Fitting a Minibinder to a YwqH-like Protein

The target was a YwqH-like family protein from Bacillales: MSLSYVNSQIQYYNHLISLTNVSIGNKEEKIQRLKNVKSELLDIKGEFSNYERRTKEPEFTSTTWHGKLATEFHSFRLGDLVSNYRYLYQNQLSDIVSKIETIINDLNQQIQNLKEYINKYENRRSDLYNLRTKLKNEGGMN

The starting minibinder, 63 residues long, was: MSDLQKAFDSLEEALDRAKKELSSSSSDDDEDDDERSEKLKKKISKAEKLVKELKEDVEEIEN

Structure prediction before any mutation:
């Protein structure tokens, strides 16, 4: 096995490690962006929940959004509006957040798998470094 | 613009950002992620449609 071949193999594993680290970094960045969006959606869901909850507080004023809606609509139409509003924040937002969490978990698993590959590449490269040193000593090459 | 309309606007912006982040995830390395991301983008689009309908309904009430 020639010194030239061993150097080529070292560069091959350097390249694989570099590409794999880039992939990990891209996935970490995506995880952070998805976490930020998830947090924003959860904050907004809380706002929508607070608006609905205020419609259940006792009062004779129309200061709550539900009370204002009742002064402008038939109770039948108000029921549909409230039902659609609840469906949005209770069902659709919760489902979207849950699925974003699933994607984040999958990305974290992919990162762990890629880190295991890096460890394998590094071990193979270490063996090649040792072989190169041995070949340099035997051939007197610098 | 009422506080509720501001909340709907914020939700539309957050939903759009979520769709953009899911689309930018298709960097070369996994087609399984693409299918899951596309399904989620469709769910987000359904939510955006309902937000638009609710915004119009609330605007009619407030104006």
């Amino acid at each position: 096995m020639s010194l030239s071949y061993v150097n080529s193999q070292i560069q091959y594993y350097n390249h694989l490690i570099s590409l794999t680290n880039v992939s990990i970094g891209n996935k970490e960045e995506k995880i952070q962006r998805l976490k930020n969006v998830k947090s924003e959606l959860l904050d907004i869901k809380g706002e929508f929940s607070n608006y609905e909850r205020r419609t259940k507080e006792p009062e004779f004023t129309s200061t709550t959004w539900h009370g204002k809606l009742a002064t402008e609509f038939h109770s039948f139409r108000l029921g549909d509006l409230v039902s659609n509003y609840r469906y949005l924040y209770q069902n659709q937002l919760s489902d979207i957040v849950s699925k974003i969490e699933t994607i984040i978990n999958d990305l974290n698993q992919q990162i762990q798998n890629l880190k295991e590959y890096i460890n394998k590449y590094e071990n193979r490269r270490s063996d090649l470094y040792n072989l190169r040193t041995k070949l340099k000593n035997e051939g007197g090459m610098n | 613009m009422s506080d509720l309309q501001k909340a709907f606007d914020s939700l539309e912006e957050a939903l759009d950002r979520a769709k953009k982040e899911l689309s930018s995830s298709s960097s070369d390395d996994d087609e399984d992620d693409d299918e899951r991301s596309e399904k989620l983008k469709k769910k987000i689009s359904k939510a955006e449609k309902l937000v638009k309908e609710l915004k119009e309904d609330v605007e009619e009430i407030e104006n």

The binder's two helices lay against a helical surface of the target. There, hydrophobic and aromatic residues, including Ile44, Phe48, Tyr85, Leu88 and Ile96, ran beside charged ones such as Glu40, Glu47, Asp95 and Lys99. Every structure and every effect on binding described here was computed, not measured. Each variant was made from the current lead, initially the starting design.

The predicted affinity of the A7S variant, set against the starting design, came out about even. The binder's Ala7, in the first helix, rested on target Phe48. Serine kept that contact and added a hydrogen bond to target Glu47, but a hydroxyl gives up water to form such a bond, which may have cancelled the gain. The change was not kept.

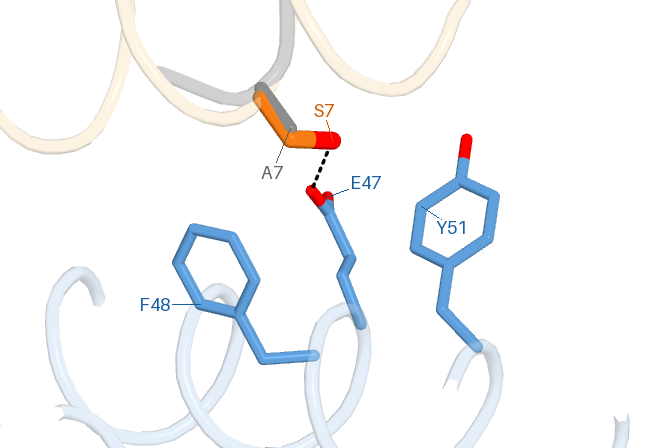
A7S beside target Glu47, Phe48 and Tyr51, with the old side chain in gray, the new one in orange and target residues in blue. These views use one predicted model apiece and draw its polar contacts as dashes; the text follows the consensus of the predictions, so the two can differ.

L15R was predicted to bind more loosely than the current lead and was dropped. The binder's Leu15 only grazed target Leu41, Leu93 and Ile96, yet with arginine the binder could not be placed reliably. These hydrophobic neighbors probably offered nothing to compensate a charge.

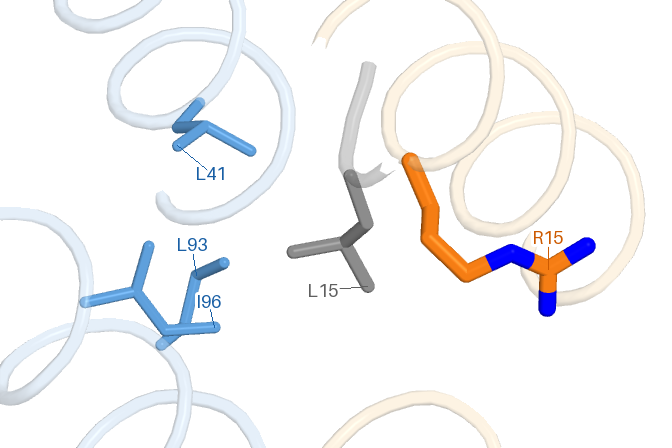
L15R with target Leu41, Leu93 and Ile96.

In the model, K43E with I61L made the binder stickier toward the target, and this variant became the current lead. In the second helix, position 43 exchanged a salt bridge to target Asp95 for one to target Lys99, although the glutamate remained near the like-charged aspartate. Binder Ile61 had lain against target Leu69, Glu72 and Phe73, whereas leucine merely brushed target Leu81. Neither change could be credited alone.

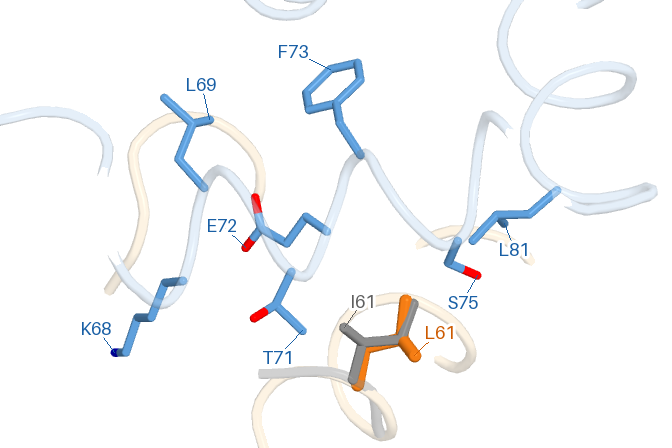
I61L among target residues including Leu69, Glu72, Phe73 and Leu81.

The computed effect of A7S, S10R, A14T and L54V together was favorable for binding, and all were carried forward. Binder Ser7 formed a hydrogen bond to target Glu47, and Arg10 made a salt bridge to the same residue while staying against target Ile44. Binder Thr14 hydrogen-bonded to target Glu40, kept alanine's contact with Leu41 and reached Val37. Valine at 54 gave up target Leu88 but retained Leu81, Asn84 and Tyr85. A better match to the acidic edge of the site is plausible, though the contributions were not separated.

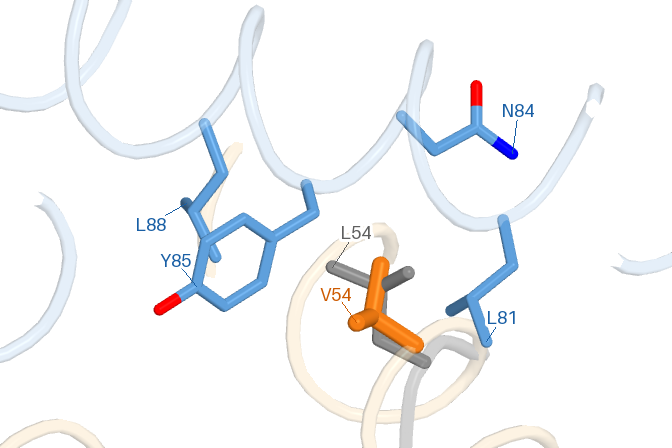
L54V with target Leu81, Asn84, Tyr85 and Leu88.

With L4Y and L61N, binding was expected to decrease relative to the current lead, which was retained. Binder Leu4 had touched target Phe48 and Tyr51, but tyrosine kept only the latter. Binder Leu61, by now against target His74 and Leu81, gave way to an asparagine that scarcely reached Leu81. Lost nonpolar contact at either end of the chain could have been responsible.

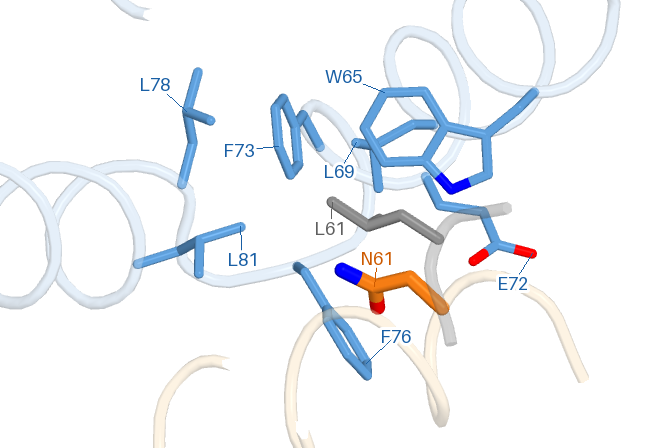
L61N among target residues including Trp65, Leu69 and Leu81.

The modelled affinity of the F8T variant came out far behind that of the current lead. The ring of binder Phe8 had met target Phe48 and Tyr85, while threonine made only glancing contact with Phe48. The small, polar side chain probably left this aromatic cluster underfilled, and phenylalanine stayed.

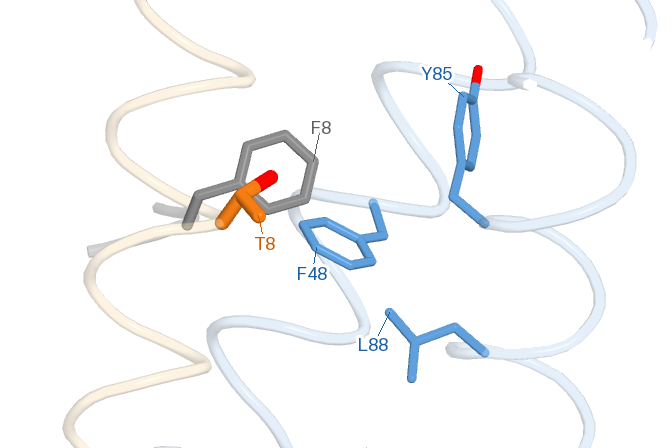
F8T with target Phe48, Tyr85 and Leu88.

L15R, tried again on the current lead, was predicted to bind far more loosely and was discarded. Binder Leu15 sat at the fringe of target Leu41 and Ile96, and arginine again left the binding arrangement uncertain. A lightly contacting position can evidently still be sensitive to size or charge.

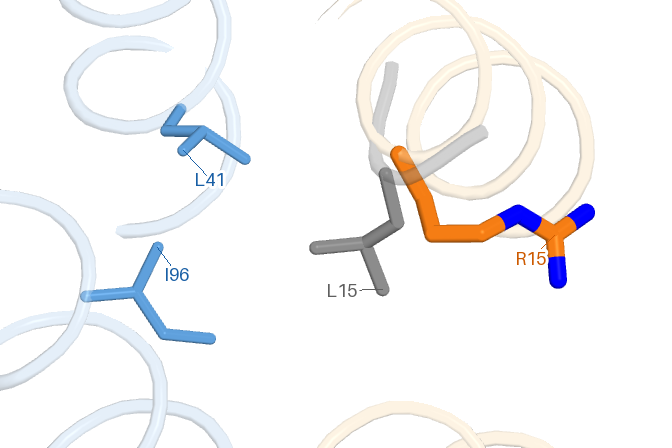
L15R laid onto the earlier design's pose, with target Leu41 and Ile96.

As modelled, K46R with E62Q left the binder about as sticky as before, so the current lead stood. Arginine at 46 skimmed target Gln92 just as lysine had, and neither residue at 62 made lasting contact with the target. These conservative changes presumably had little to act on.

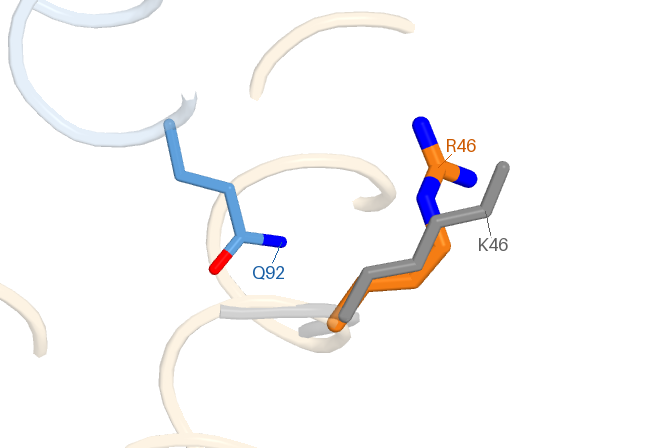
K46R beside target Gln92.

E21T had a favorable predicted effect on binding and was adopted. Binder Glu21, late in the first helix, had formed a salt bridge with target Arg33. Threonine lost the bridge but lay against both Arg33 and target Leu34, while binder Ala18 settled onto target Val37. Close packing by a short side chain seems to have been worth more here than the charge pair.

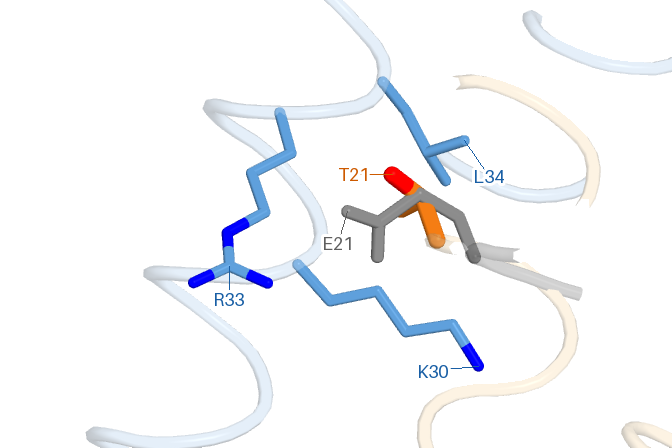
E21T with target Lys30, Arg33 and Leu34.

Once A18M was introduced, binding was expected to fall far below that of the current lead. The methyl group of binder Ala18 had sat against target Val37, and methionine yielded no dependable model of the complex. There was probably too little room for a long side chain, and alanine was kept.

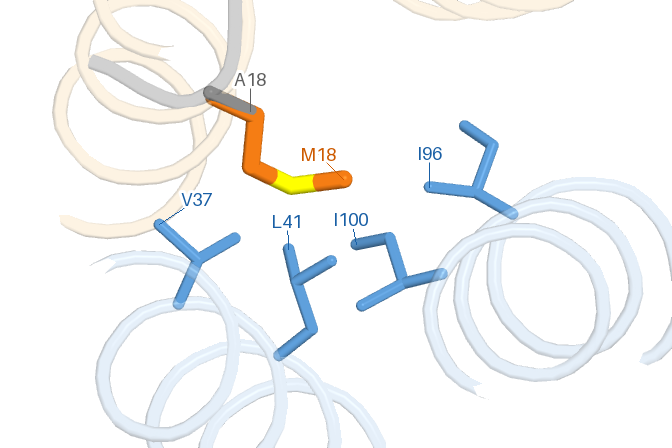
A18M laid onto the earlier design's pose, with target Val37, Leu41, Ile96 and Ile100.

The computed affinity of the variant combining R17K, A18N, D33E and R36L came out far behind, and it was set aside. In the current lead, binder Arg17 lightly touched target Asn36, Val37 and Glu40, and binder Asp33 hydrogen-bonded to target Gln110. Binder Arg36 lay on target Ile103 and paired with Asp106. Losing that salt bridge or crowding position 18 could have hurt, but the variant's placement was too uncertain to tell.

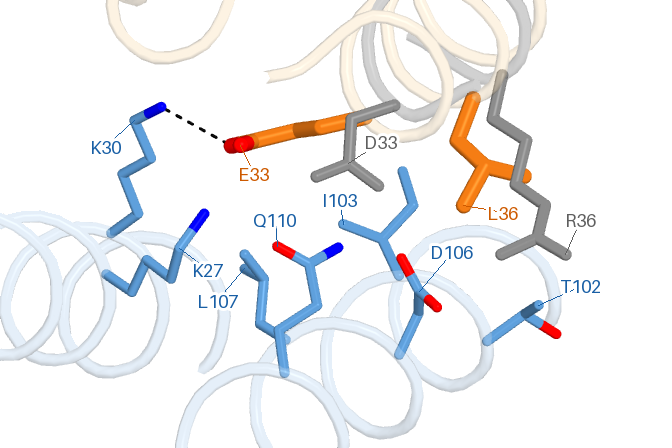
D33E and R36L among target residues including Ile103, Asp106 and Gln110.

L40F with L61H was predicted to be much looser than the current lead and was rejected. Binder Leu40 had nestled among target Ile96, Lys99 and Ile100, and binder Leu61 against target Leu81. No trustworthy arrangement emerged for the variant, so a bulky ring at 40 and a more polar one at 61 both remained possible causes.

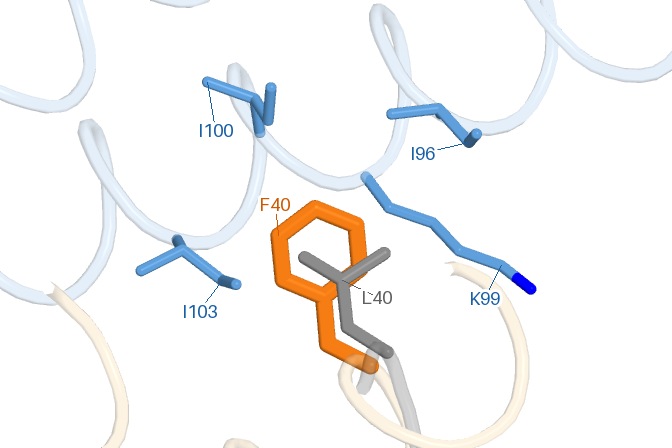
L40F with target Ile96, Lys99, Ile100 and Ile103.

In the model, A18S, V58I and N63V together made the binder far less sticky, and none was kept. Serine at 18 had only faint contact with target Val37 and Leu41. Isoleucine at 58 retained target Leu81 and added Trp65, while position 63 had no stable partner before or after. The weakened packing on Val37 pointed toward position 18, without proving it responsible.

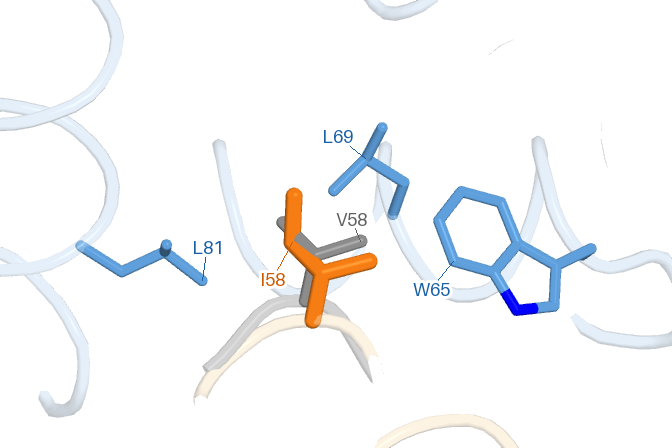
V58I with target Trp65, Leu69 and Leu81.

The computed effect of S7H with F8W was strongly unfavorable, leaving the current lead in place. Histidine at 7 lay against target Glu47, Phe48 and Tyr51 but lacked serine's hydrogen bond, and binder Arg10 lost its salt bridge to Glu47. Tryptophan at 8 added target Leu88 to phenylalanine's partners. The larger rings touched more of the target, but perhaps at the expense of the polar interactions.

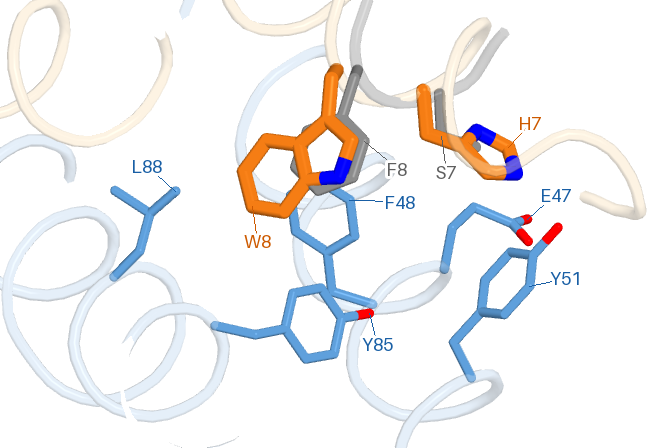
S7H and F8W with target Glu47, Phe48, Tyr51, Tyr85 and Leu88.

With D3P, binding was expected to increase, and the variant became the current lead. Binder Asp3 had no persistent partner at this stage, whereas proline rested on target Tyr51 and hydrogen-bonded to it through the backbone. Proline is often well accommodated at the start of a helix, where its rigidity may also have helped.

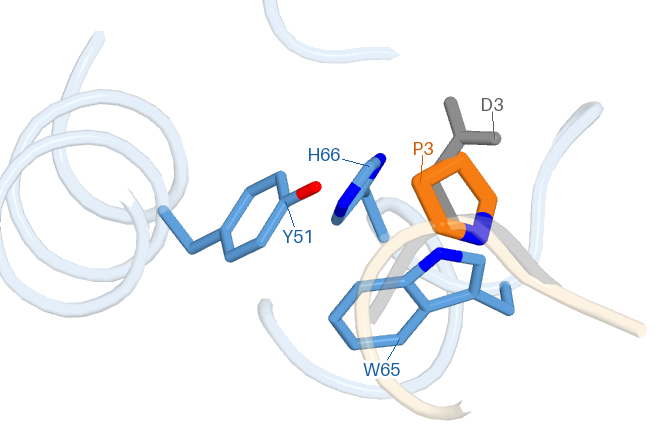
D3P with target Tyr51, Trp65 and His66.

The predicted affinity of the R10N variant came out behind that of the current lead. Binder Arg10 had bridged to target Glu40 and Glu47 while lying along target Ile44, and asparagine kept only a slight touch on that isoleucine. Both reach and positive charge probably mattered, and arginine stayed.

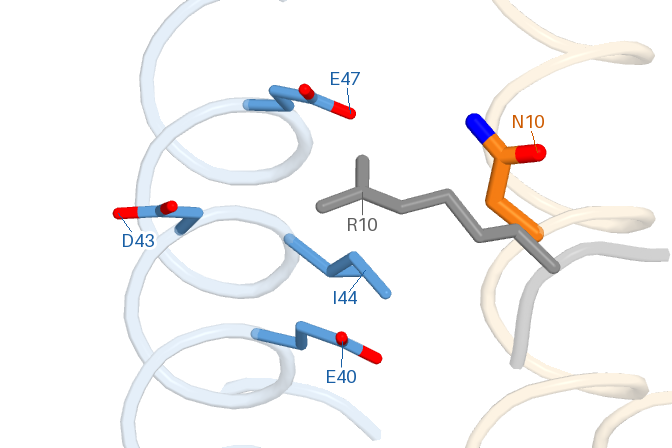
R10N with target Glu40, Asp43, Ile44 and Glu47.

D16T, D34K and V51A together were predicted to bind more tightly than the current lead and were carried forward. Binder positions 16 and 34 made no sustained target contact in either form, and alanine at 51 met target Leu88 as valine had. Elsewhere, binder Asp28 gained a hydrogen bond to target Ser23, binder Arg36 shifted its packing from target Thr102 to Asp106, and binder Pro3 lost its hold on target Tyr51. These mixed contacts did not clearly explain the gain.

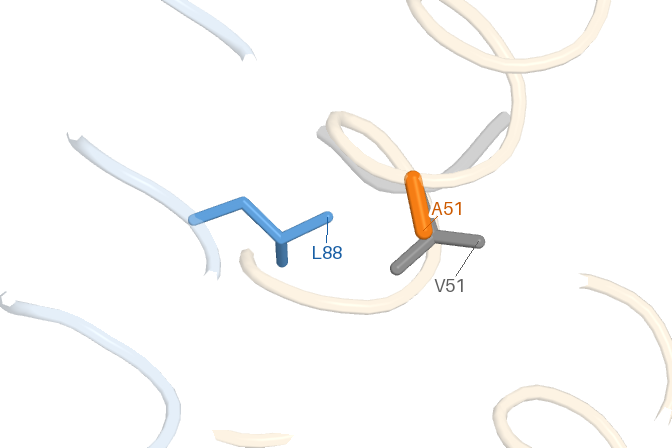
V51A beside target Leu88.

As modelled, T14I made the binder neither appreciably more nor less sticky, and it was not adopted. Binder Thr14 lay against target Val37, Glu40 and Leu41, and isoleucine traded Val37 for target Ile44. One nonpolar contact apparently substituted for another.

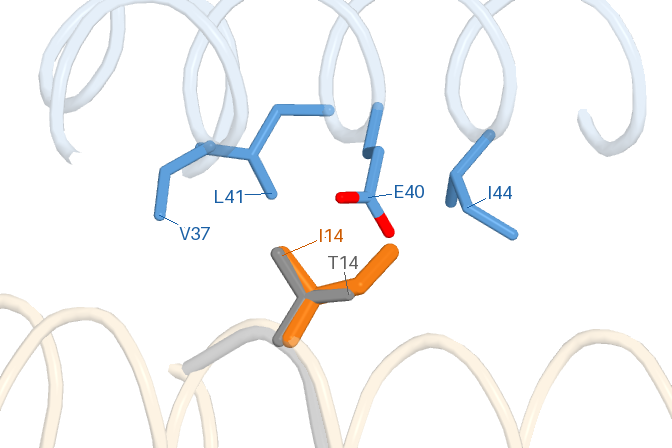
T14I with target Val37, Glu40, Leu41 and Ile44.

The best design thus carried D3P, A7S, S10R, A14T, D16T, E21T, D34K, K43E, V51A, L54V and I61L. It was predicted to bind far better than the starting design, with a confidently modelled interface. Its sequence was: MSPLQKSFDRLEETLTRAKKTLSSSSSDDDEDDKERSEKLKKEISKAEKLAKEVKEDVEELEN

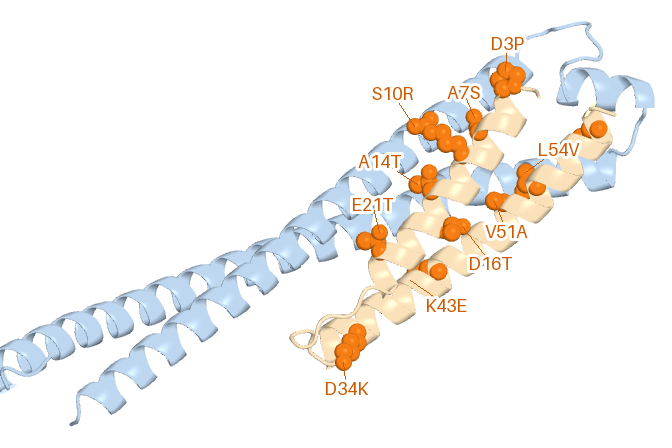
The whole final complex, with the target in pale blue, the binder in pale orange and side chains that differ from the start as orange spheres.

For this target, the predictions favored a hydrophobic center in which binder Leu4, Phe8 and Leu11 gathered around target Phe48. Beside it, they favored a long, positive side chain at binder position 10 facing the acidic patch around target Glu47, and compact residues at 7, 18 and 21. Position 14 accepted threonine or isoleucine. Along the second helix, binder Leu40 and Ile44 covered target Ile96, and aliphatic residues at 50, 51, 54, 58 and 61 covered the surface around target Leu81 and Leu88. Binder Arg36 and Glu43 paired with target Asp106 and Lys99, respectively.

The predictions argued against arginine at binder position 15, threonine at 8, asparagine at 10 and methionine at 18. Every variant that enlarged Ala18 fared far worse. Larger rings at 7, 8 and 40 and polar residues at 61 also appeared best avoided, although each was tried only alongside other changes.